The target was the small subunit of acetolactate synthase 2 from Gammaproteobacteria, possibly a single domain of it: MEQYQLSIKANKRPETLERILRVIRHRGFEVKSLKVEANNATFELELTLVSQRQISLLTHQLEKLFDVIEIN

The starting binder was an antibody Fv: VH: QVQLVQSGAEVKKPGSSVKVSCKASGYTFDEYNLSWVRQAPGQGLEWIGGIEVDDGVPNYNAKFQGRVTITVDKSTTTAYMELSSLRSEDTAVYFCARHLILKRGRGMAVWGQGTTVTVSS VL: DIQMTQSPSSLSASVGDRVTITCKASQSISSFLAWYQQKPGKAPKFLIYAASSRASGVPDRFSGSGSGTDFTLTISSLQPEDFATYFCQQNYTYSLTFGQGTKLEIK

A model of the two together, with the target as the first chain:
Amino acid sequence: MEQYQLSIKANKRPETLERILRVIRHRGFEVKSLKVEANNATFELELTLVSQRQISLLTHQLEKLFDVIEIN
Amino acid sequence: QVQLVQSGAEVKKPGSSVKVSCKASGYTFDEYNLSWVRQAPGQGLEWIGGIEVDDGVPNYNAKFQGRVTITVDKSTTTAYMELSSLRSEDTAVYFCARHLILKRGRGMAVWGQGTTVTVSS
Amino acid sequence: DIQMTQSPSSLSASVGDRVTITCKASQSISSFLAWYQQKPGKAPKFLIYAASSRASGVPDRFSGSGSGTDFTLTISSLQPEDFATYFCQQNYTYSLTFGQGTKLEIK
Repeated sequence: MEQYQLSIKANKRPETLERILRVIRHRGFEVKSLKVEANNATFELELTLVSQRQISLLTHQLEKLFDVIEIN
Repeated sequence: QVQLVQSGAEVKKPGSSVKVSCKASGYTFDEYNLSWVRQAPGQGLEWIGGIEVDDGVPNYNAKFQGRVTITVDKSTTTAYMELSSLRSEDTAVYFCARHLILKRGRGMAVWGQGTTVTVSS
Repeated sequence: DIQMTQSPSSLSASVGDRVTITCKASQSISSFLAWYQQKPGKAPKFLIYAASSRASGVPDRFSGSGSGTDFTLTISSLQPEDFATYFCQQNYTYSLTFGQGTKLEIK
């Protein structure tokens, strides 16, 4: 089991957070904590994730989402 | 050799619908997203929408919301764009394009040959 | 939507000239900008991504720069095959938008 810290900048649409969380669940990552700040046109997410999988498997999929701007 | 091959030209009457296909080959279909872009005669490029191929989730330009449907069939590695309630202003060349997926760079790296759709009475 | 405004709308230039085309975004898009080249009757060709990175196979005479709202495409020494229409495109937001295009013609 590995613990990961992930920062995401995304477009602020009604469905954005749900779409991000759906990908996280589908890729086998558990959300341990989530903080979301809304700025003008964007969301800034801070996540702590737990999984047996490598984080690159998740970040590659999140980068495909049209709403995801940056991942750090 | 990555290729996007589109269906042939269409002539349509106002009020009808058109469905353009885009057959992908030479890469793993669900690893990359696709967009549809059109160009009216003598005009610039206009993004119609795109699709997150893995999950089948479309995203549309608000201008076309309600008239456009973008889908994929993973078994045939083919994307579709259907535009309904056609008007003369929808006369254009319609392109499909595959996105570049890099951490810092996005753009439409591979383009289909285009499909001419003519809407006339 | 983020509006992209290109300048000039058209220009005439000679082979060997240095050409600069600008693109302005209605709000900051960081460096999420691409440039495309399009010749009549053809699909657009991918030139530049991430504001300044050349796509595969693009000659060194093409360069891009800028961040935030103001971007430029420069052709350092114009060649006969460079006469085309050039488009910028933002990919910061989910709803992608293109500039109106800049037509580059031979003088």

Binder residues carry the prefix H: (heavy) or L: (light), target residues carry none, and numbering is sequential along each chain. The site comprised a loop with hydrophobic Leu65, Phe66 and Val68, basic residues including Arg13, Arg19, Arg27 and Lys64, and strands bearing Lys9, Asn11 and Ile69. All structures and effects on binding were computed, not measured.

## Step 1: H:E52L

Modeling suggested that, upon H:E52L, the binder lost much of its affinity. In the parent (the best design so far), H:Glu52 in CDR-H2 lay against Leu65 and Phe66 and hydrogen-bonded to the Phe66 backbone. Leucine's side chain cannot form that bond, which may be why no reliable pose emerged.

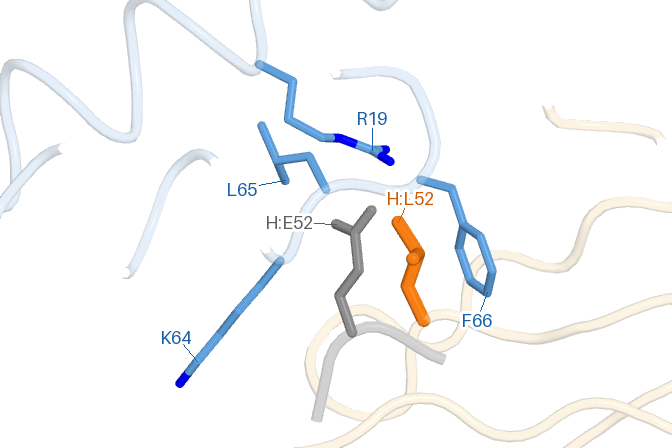
H:E52L beside Arg19, Leu65 and Phe66, with the old side chain gray, the new one orange and target residues blue. The close-ups each come from a single predicted structure, whose polar contacts are dashed; the text counts only contacts that most of the models share.

## Step 2: H:G50L, H:D54E, L:T93S

With H:G50L, H:D54E and L:T93S, the binder was predicted to bind more tightly and became the parent. In CDR-H2, H:Leu50 packed against Phe66, which glycine had only grazed, and the longer H:Glu54 formed salt bridges to Lys64 as well as Arg27. L:Ser93 in CDR-L3, like threonine, scarcely reached Asn11.

Elsewhere, H:Glu31 gained a hydrogen bond to His60 and a salt bridge to Lys64, and H:Glu52 paired with Arg19, while some contacts with Phe66, Arg19 and Asn11 disappeared. No single mutation could be credited.

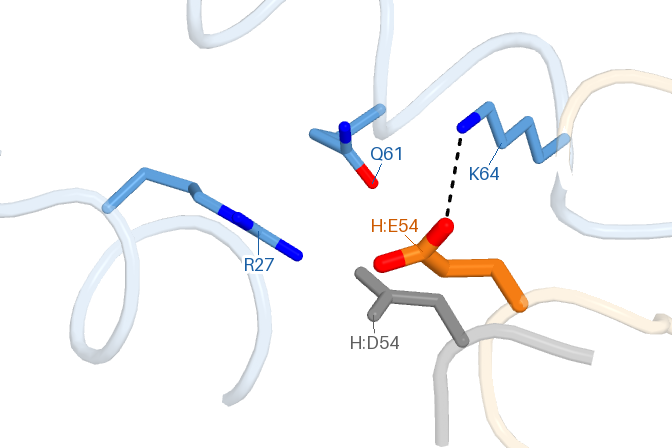
H:D54E with Arg27, Gln61 and Lys64.

## Step 3: H:V57Y

After H:V57Y, the binder showed a computed gain in affinity, and the mutation was carried forward. Tyrosine preserved this CDR-H2 position's packing against Arg19 and added a hydrogen bond to Glu15, so its reach and hydroxyl probably helped.

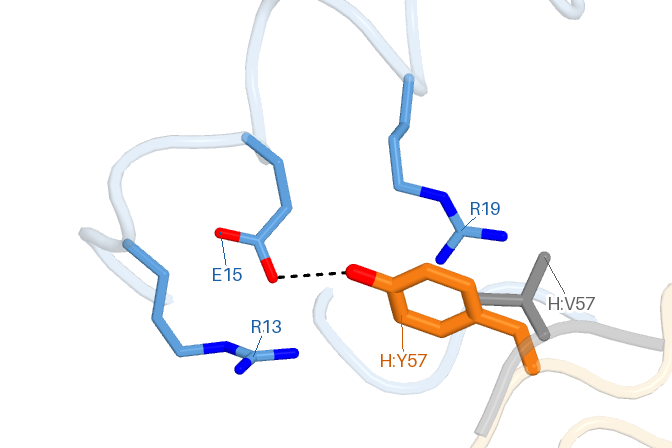
H:V57Y with Arg13, Glu15 and Arg19.

## Step 4: H:E52I

The H:E52I variant was predicted to bind far less strongly than the parent and could not be placed reliably. Isoleucine could supply neither the Arg19 salt bridge nor the bond to the Phe66 backbone, again suggesting that hydrophobic bulk was insufficient here.

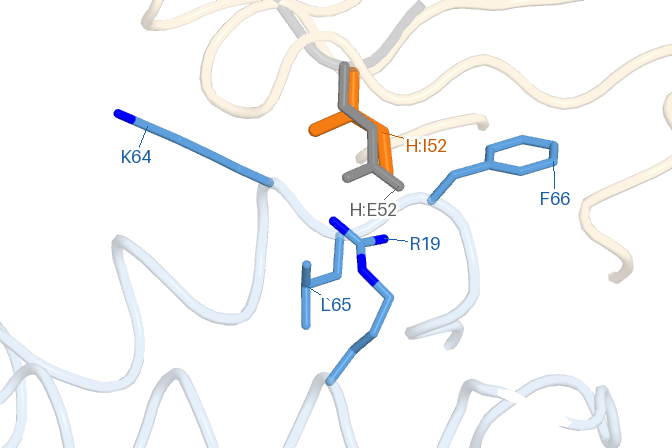
H:E52I laid onto the parent's pose, with Arg19, Leu65 and Phe66.

## Step 5: L:F32Y

L:F32Y was roughly binding-neutral in the model and was not kept. In CDR-L1, tyrosine retained phenylalanine's contact with Ile69 and added hydrogen bonds to the Ile69 backbone and Glu70. These may only have replaced bonds to water.

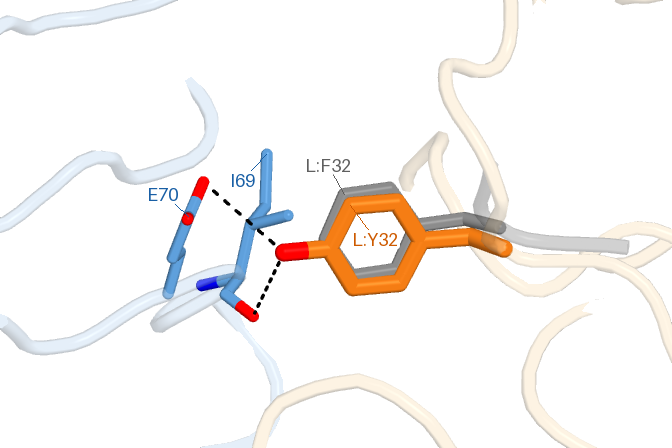
L:F32Y with Ile69 and Glu70.

## Step 6: H:L50F, L:Y92A, L:Y94L

With H:L50F, L:Y92A and L:Y94L made together, the binder was expected to bind far worse. In the parent, H:Leu50 contacted Phe66, while in CDR-L3, L:Tyr92 lay against Thr42 and Ile69, and L:Tyr94 against Arg13 and Phe66. The variant had no dependable pose, and the mutations' effects could not be separated.

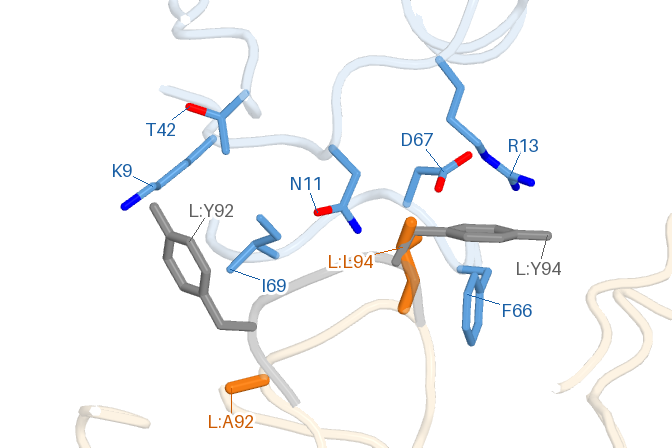
L:Y94L and L:Y92A with Arg13, Thr42, Phe66 and Ile69.

## Step 7: H:E31M

Modeling indicated that H:E31M cost the binder affinity. H:Glu31 in CDR-H1 had hydrogen-bonded to His60 and paired with Lys64, whereas uncharged methionine merely brushed Lys64. The missing polar contacts were the likely cause.

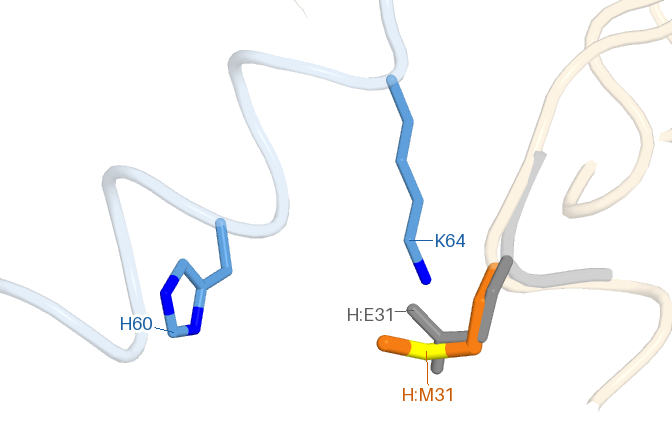
H:E31M with His60 and Lys64.

## Step 8: H:E52D

With H:E52D, the binder was predicted to bind far more loosely, and its placement was uncertain. Aspartate kept the charge but was one methylene shorter, suggesting that the carboxylate needed glutamate's length to reach Arg19 and the Phe66 backbone.

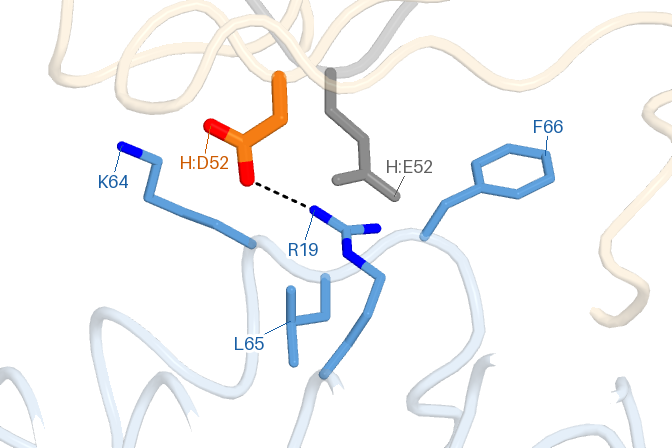
H:E52D with Arg19, Leu65 and Phe66.

## Step 9: H:E31L

After H:E31L, the binder showed a loss in computed affinity. Like methionine, leucine gave up the His60 bond and Lys64 salt bridge for a glancing contact with Lys64, consistent with a preference for an acid here.

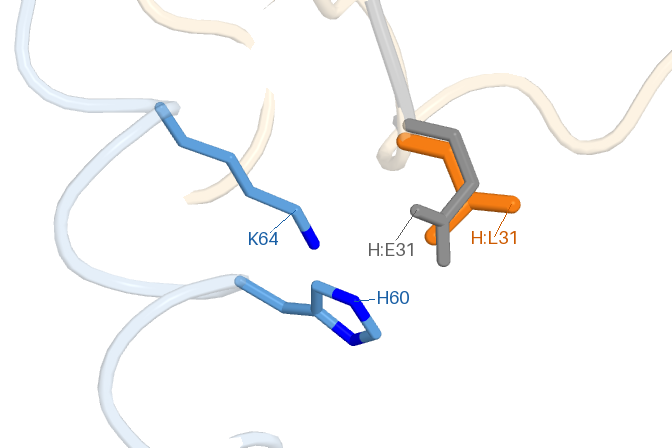
H:E31L with His60 and Lys64.

## Step 10: H:Y57T, H:R106E, L:Y92D

The variant combining H:Y57T, H:R106E and L:Y92D was predicted to bind far less strongly and yielded no trustworthy pose. In the parent, H:Arg106 in CDR-H3 hydrogen-bonded to the backbone of Phe66 and Val68, a donor role that glutamate's side chain cannot fill. The tyrosines facing Arg19 and Ile69 were also removed, so the cause remained unresolved.

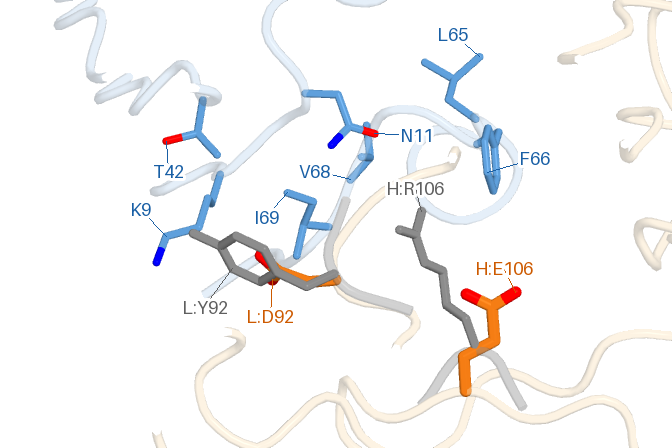
L:Y92D and H:R106E laid onto the parent's pose, with Lys9, Phe66, Val68 and Ile69.

## Step 11: L:Y92D

Alone, L:Y92D hindered predicted binding. Aspartate formed a salt bridge with Lys9, which apparently did not compensate for losing tyrosine's packing against Thr42 and Ile69 and its backbone hydrogen bond to Asn11. The loss was smaller than in step 10, implying that at least one other mutation had contributed there.

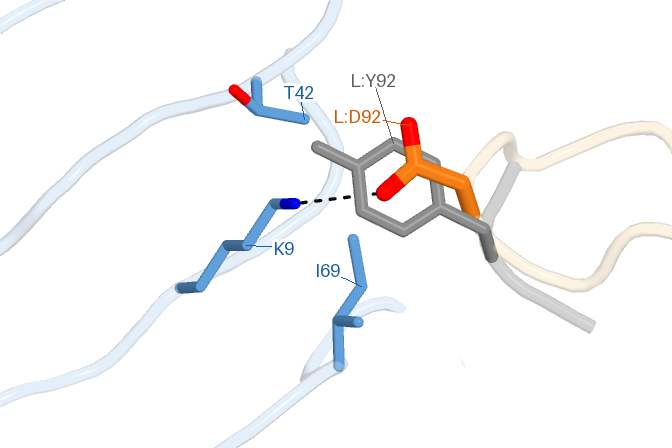
L:Y92D with Lys9, Thr42 and Ile69.

## Step 12: H:E31L, H:E54D, L:S93N

With H:E31L, H:E54D and L:S93N, the binder was expected to bind far worse. Both heavy-chain positions lost their salt bridges to Lys64, and L:Asn93 only skimmed Asn11, Phe66 and Ile69. The drop exceeded that of H:E31L alone, plausibly because Lys64 lost both partners, although L:S93N could have contributed.

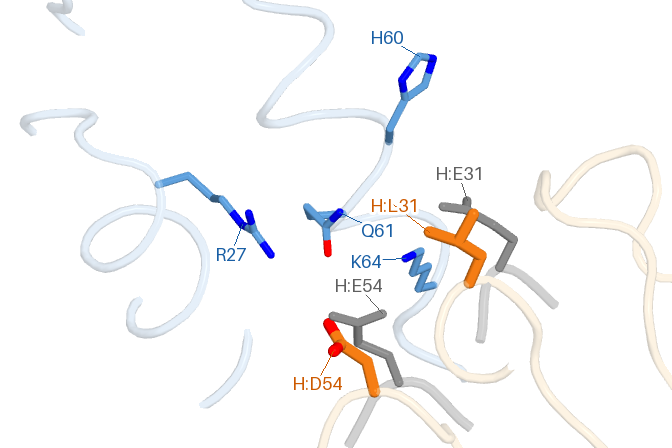
H:E54D and H:E31L with Arg27, His60, Gln61 and Lys64.

## Step 13: L:F32E

Modeling suggested that the binder roughly retained its affinity upon L:F32E, and the parent stood. Glutamate lost the packing against Ile69 and found no stable partner, while H:Arg106 gained a hydrogen bond to the Glu63 backbone. Together with step 5, this suggested a tolerant position.

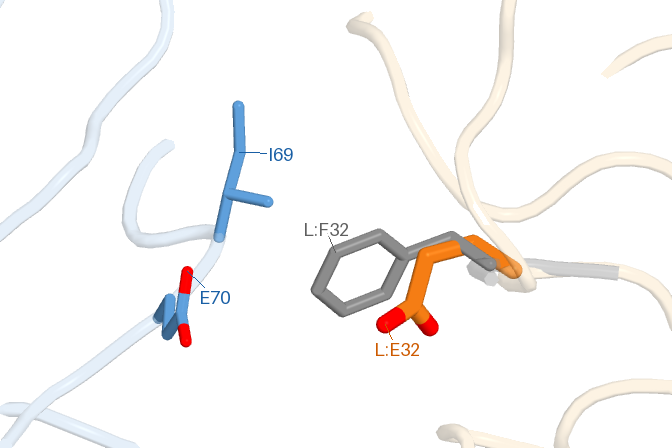
L:F32E with Ile69 and Glu70.

## Step 14: H:D30L

With H:D30L, the binder was predicted to bind much like the parent, which was retained. Either residue at this CDR-H1 position made only marginal contact with Lys64, probably explaining the tolerance. H:Glu54 lost its packing against Lys64 without evident cost.

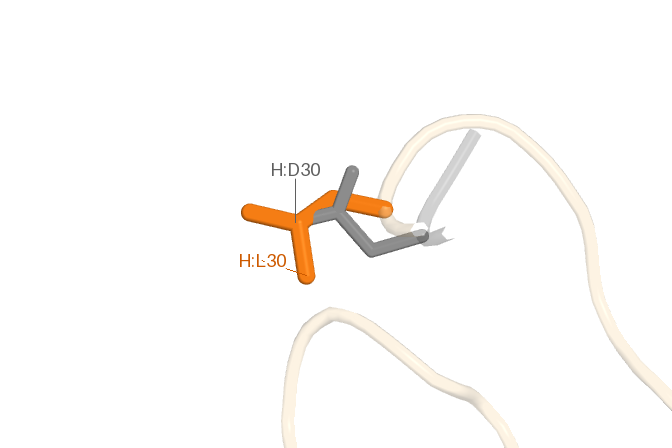
H:D30L, with no target residue close enough to be drawn.

## Step 15: L:Y94L

After L:Y94L, the binder showed a gain in predicted affinity, and the mutation was kept. Leucine stayed against Phe66 but gave up tyrosine's hydrogen bond and packing with Arg13. Phe66 gained packing from H:His99 and lost it from H:Trp47, H:Glu52 and H:Asn59. Leucine may have fitted better, but the contacts did not clearly explain the gain. The loss in step 6 thus probably arose from the other mutations or the combination.

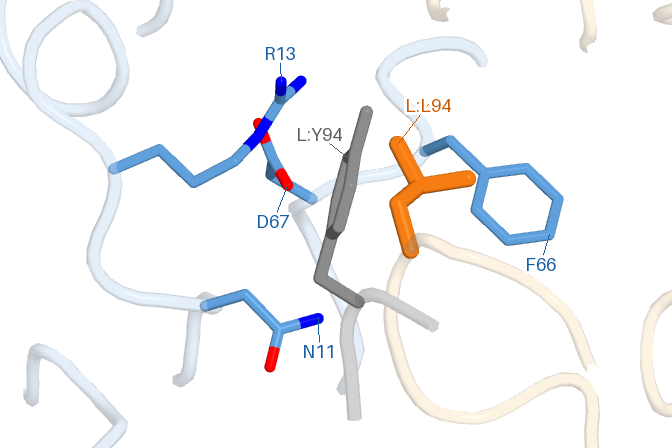
L:Y94L with Asn11, Arg13, Phe66 and Asp67.

## The resulting design

The best design carried H:G50L, H:D54E, H:V57Y, L:T93S and L:Y94L, and was predicted to bind far better than the start, with a confidently modeled interface: VH: QVQLVQSGAEVKKPGSSVKVSCKASGYTFDEYNLSWVRQAPGQGLEWIGLIEVEDGYPNYNAKFQGRVTITVDKSTTTAYMELSSLRSEDTAVYFCARHLILKRGRGMAVWGQGTTVTVSS VL: DIQMTQSPSSLSASVGDRVTITCKASQSISSFLAWYQQKPGKAPKFLIYAASSRASGVPDRFSGSGSGTDFTLTISSLQPEDFATYFCQQNYSLSLTFGQGTKLEIK

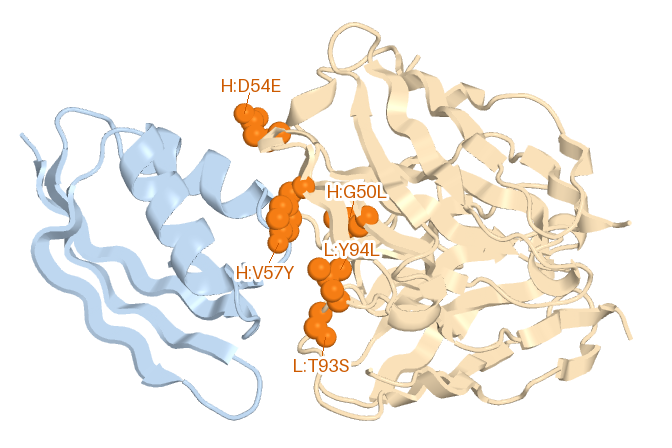
The whole final complex, with the target pale blue, the binder pale orange and side chains that differ from the start as orange spheres.

The predictions favored a binder that surrounded Phe66 with nonpolar contacts and met nearby basic residues with long acidic side chains. H:Glu52 was the clearest requirement, since leucine, isoleucine and even aspartate caused large predicted losses. Lys64 was best served by H:Glu31 and H:Glu54, and Phe66 by L:Leu94 and H:Leu50, although H:Glu54 and H:Leu50 were never tested alone. Tyrosine was favored at H:57, facing Glu15 and Arg19, and at L:92, facing Ile69. H:Arg106 supplied bonds to the target backbone, but its contribution was not isolated.

H:30 and L:32 tolerated the mutations tried. The predictions argued against shortening H:Glu52, replacing it or H:Glu31 with a hydrophobic residue, and trading the packing of L:Tyr92 for a salt bridge.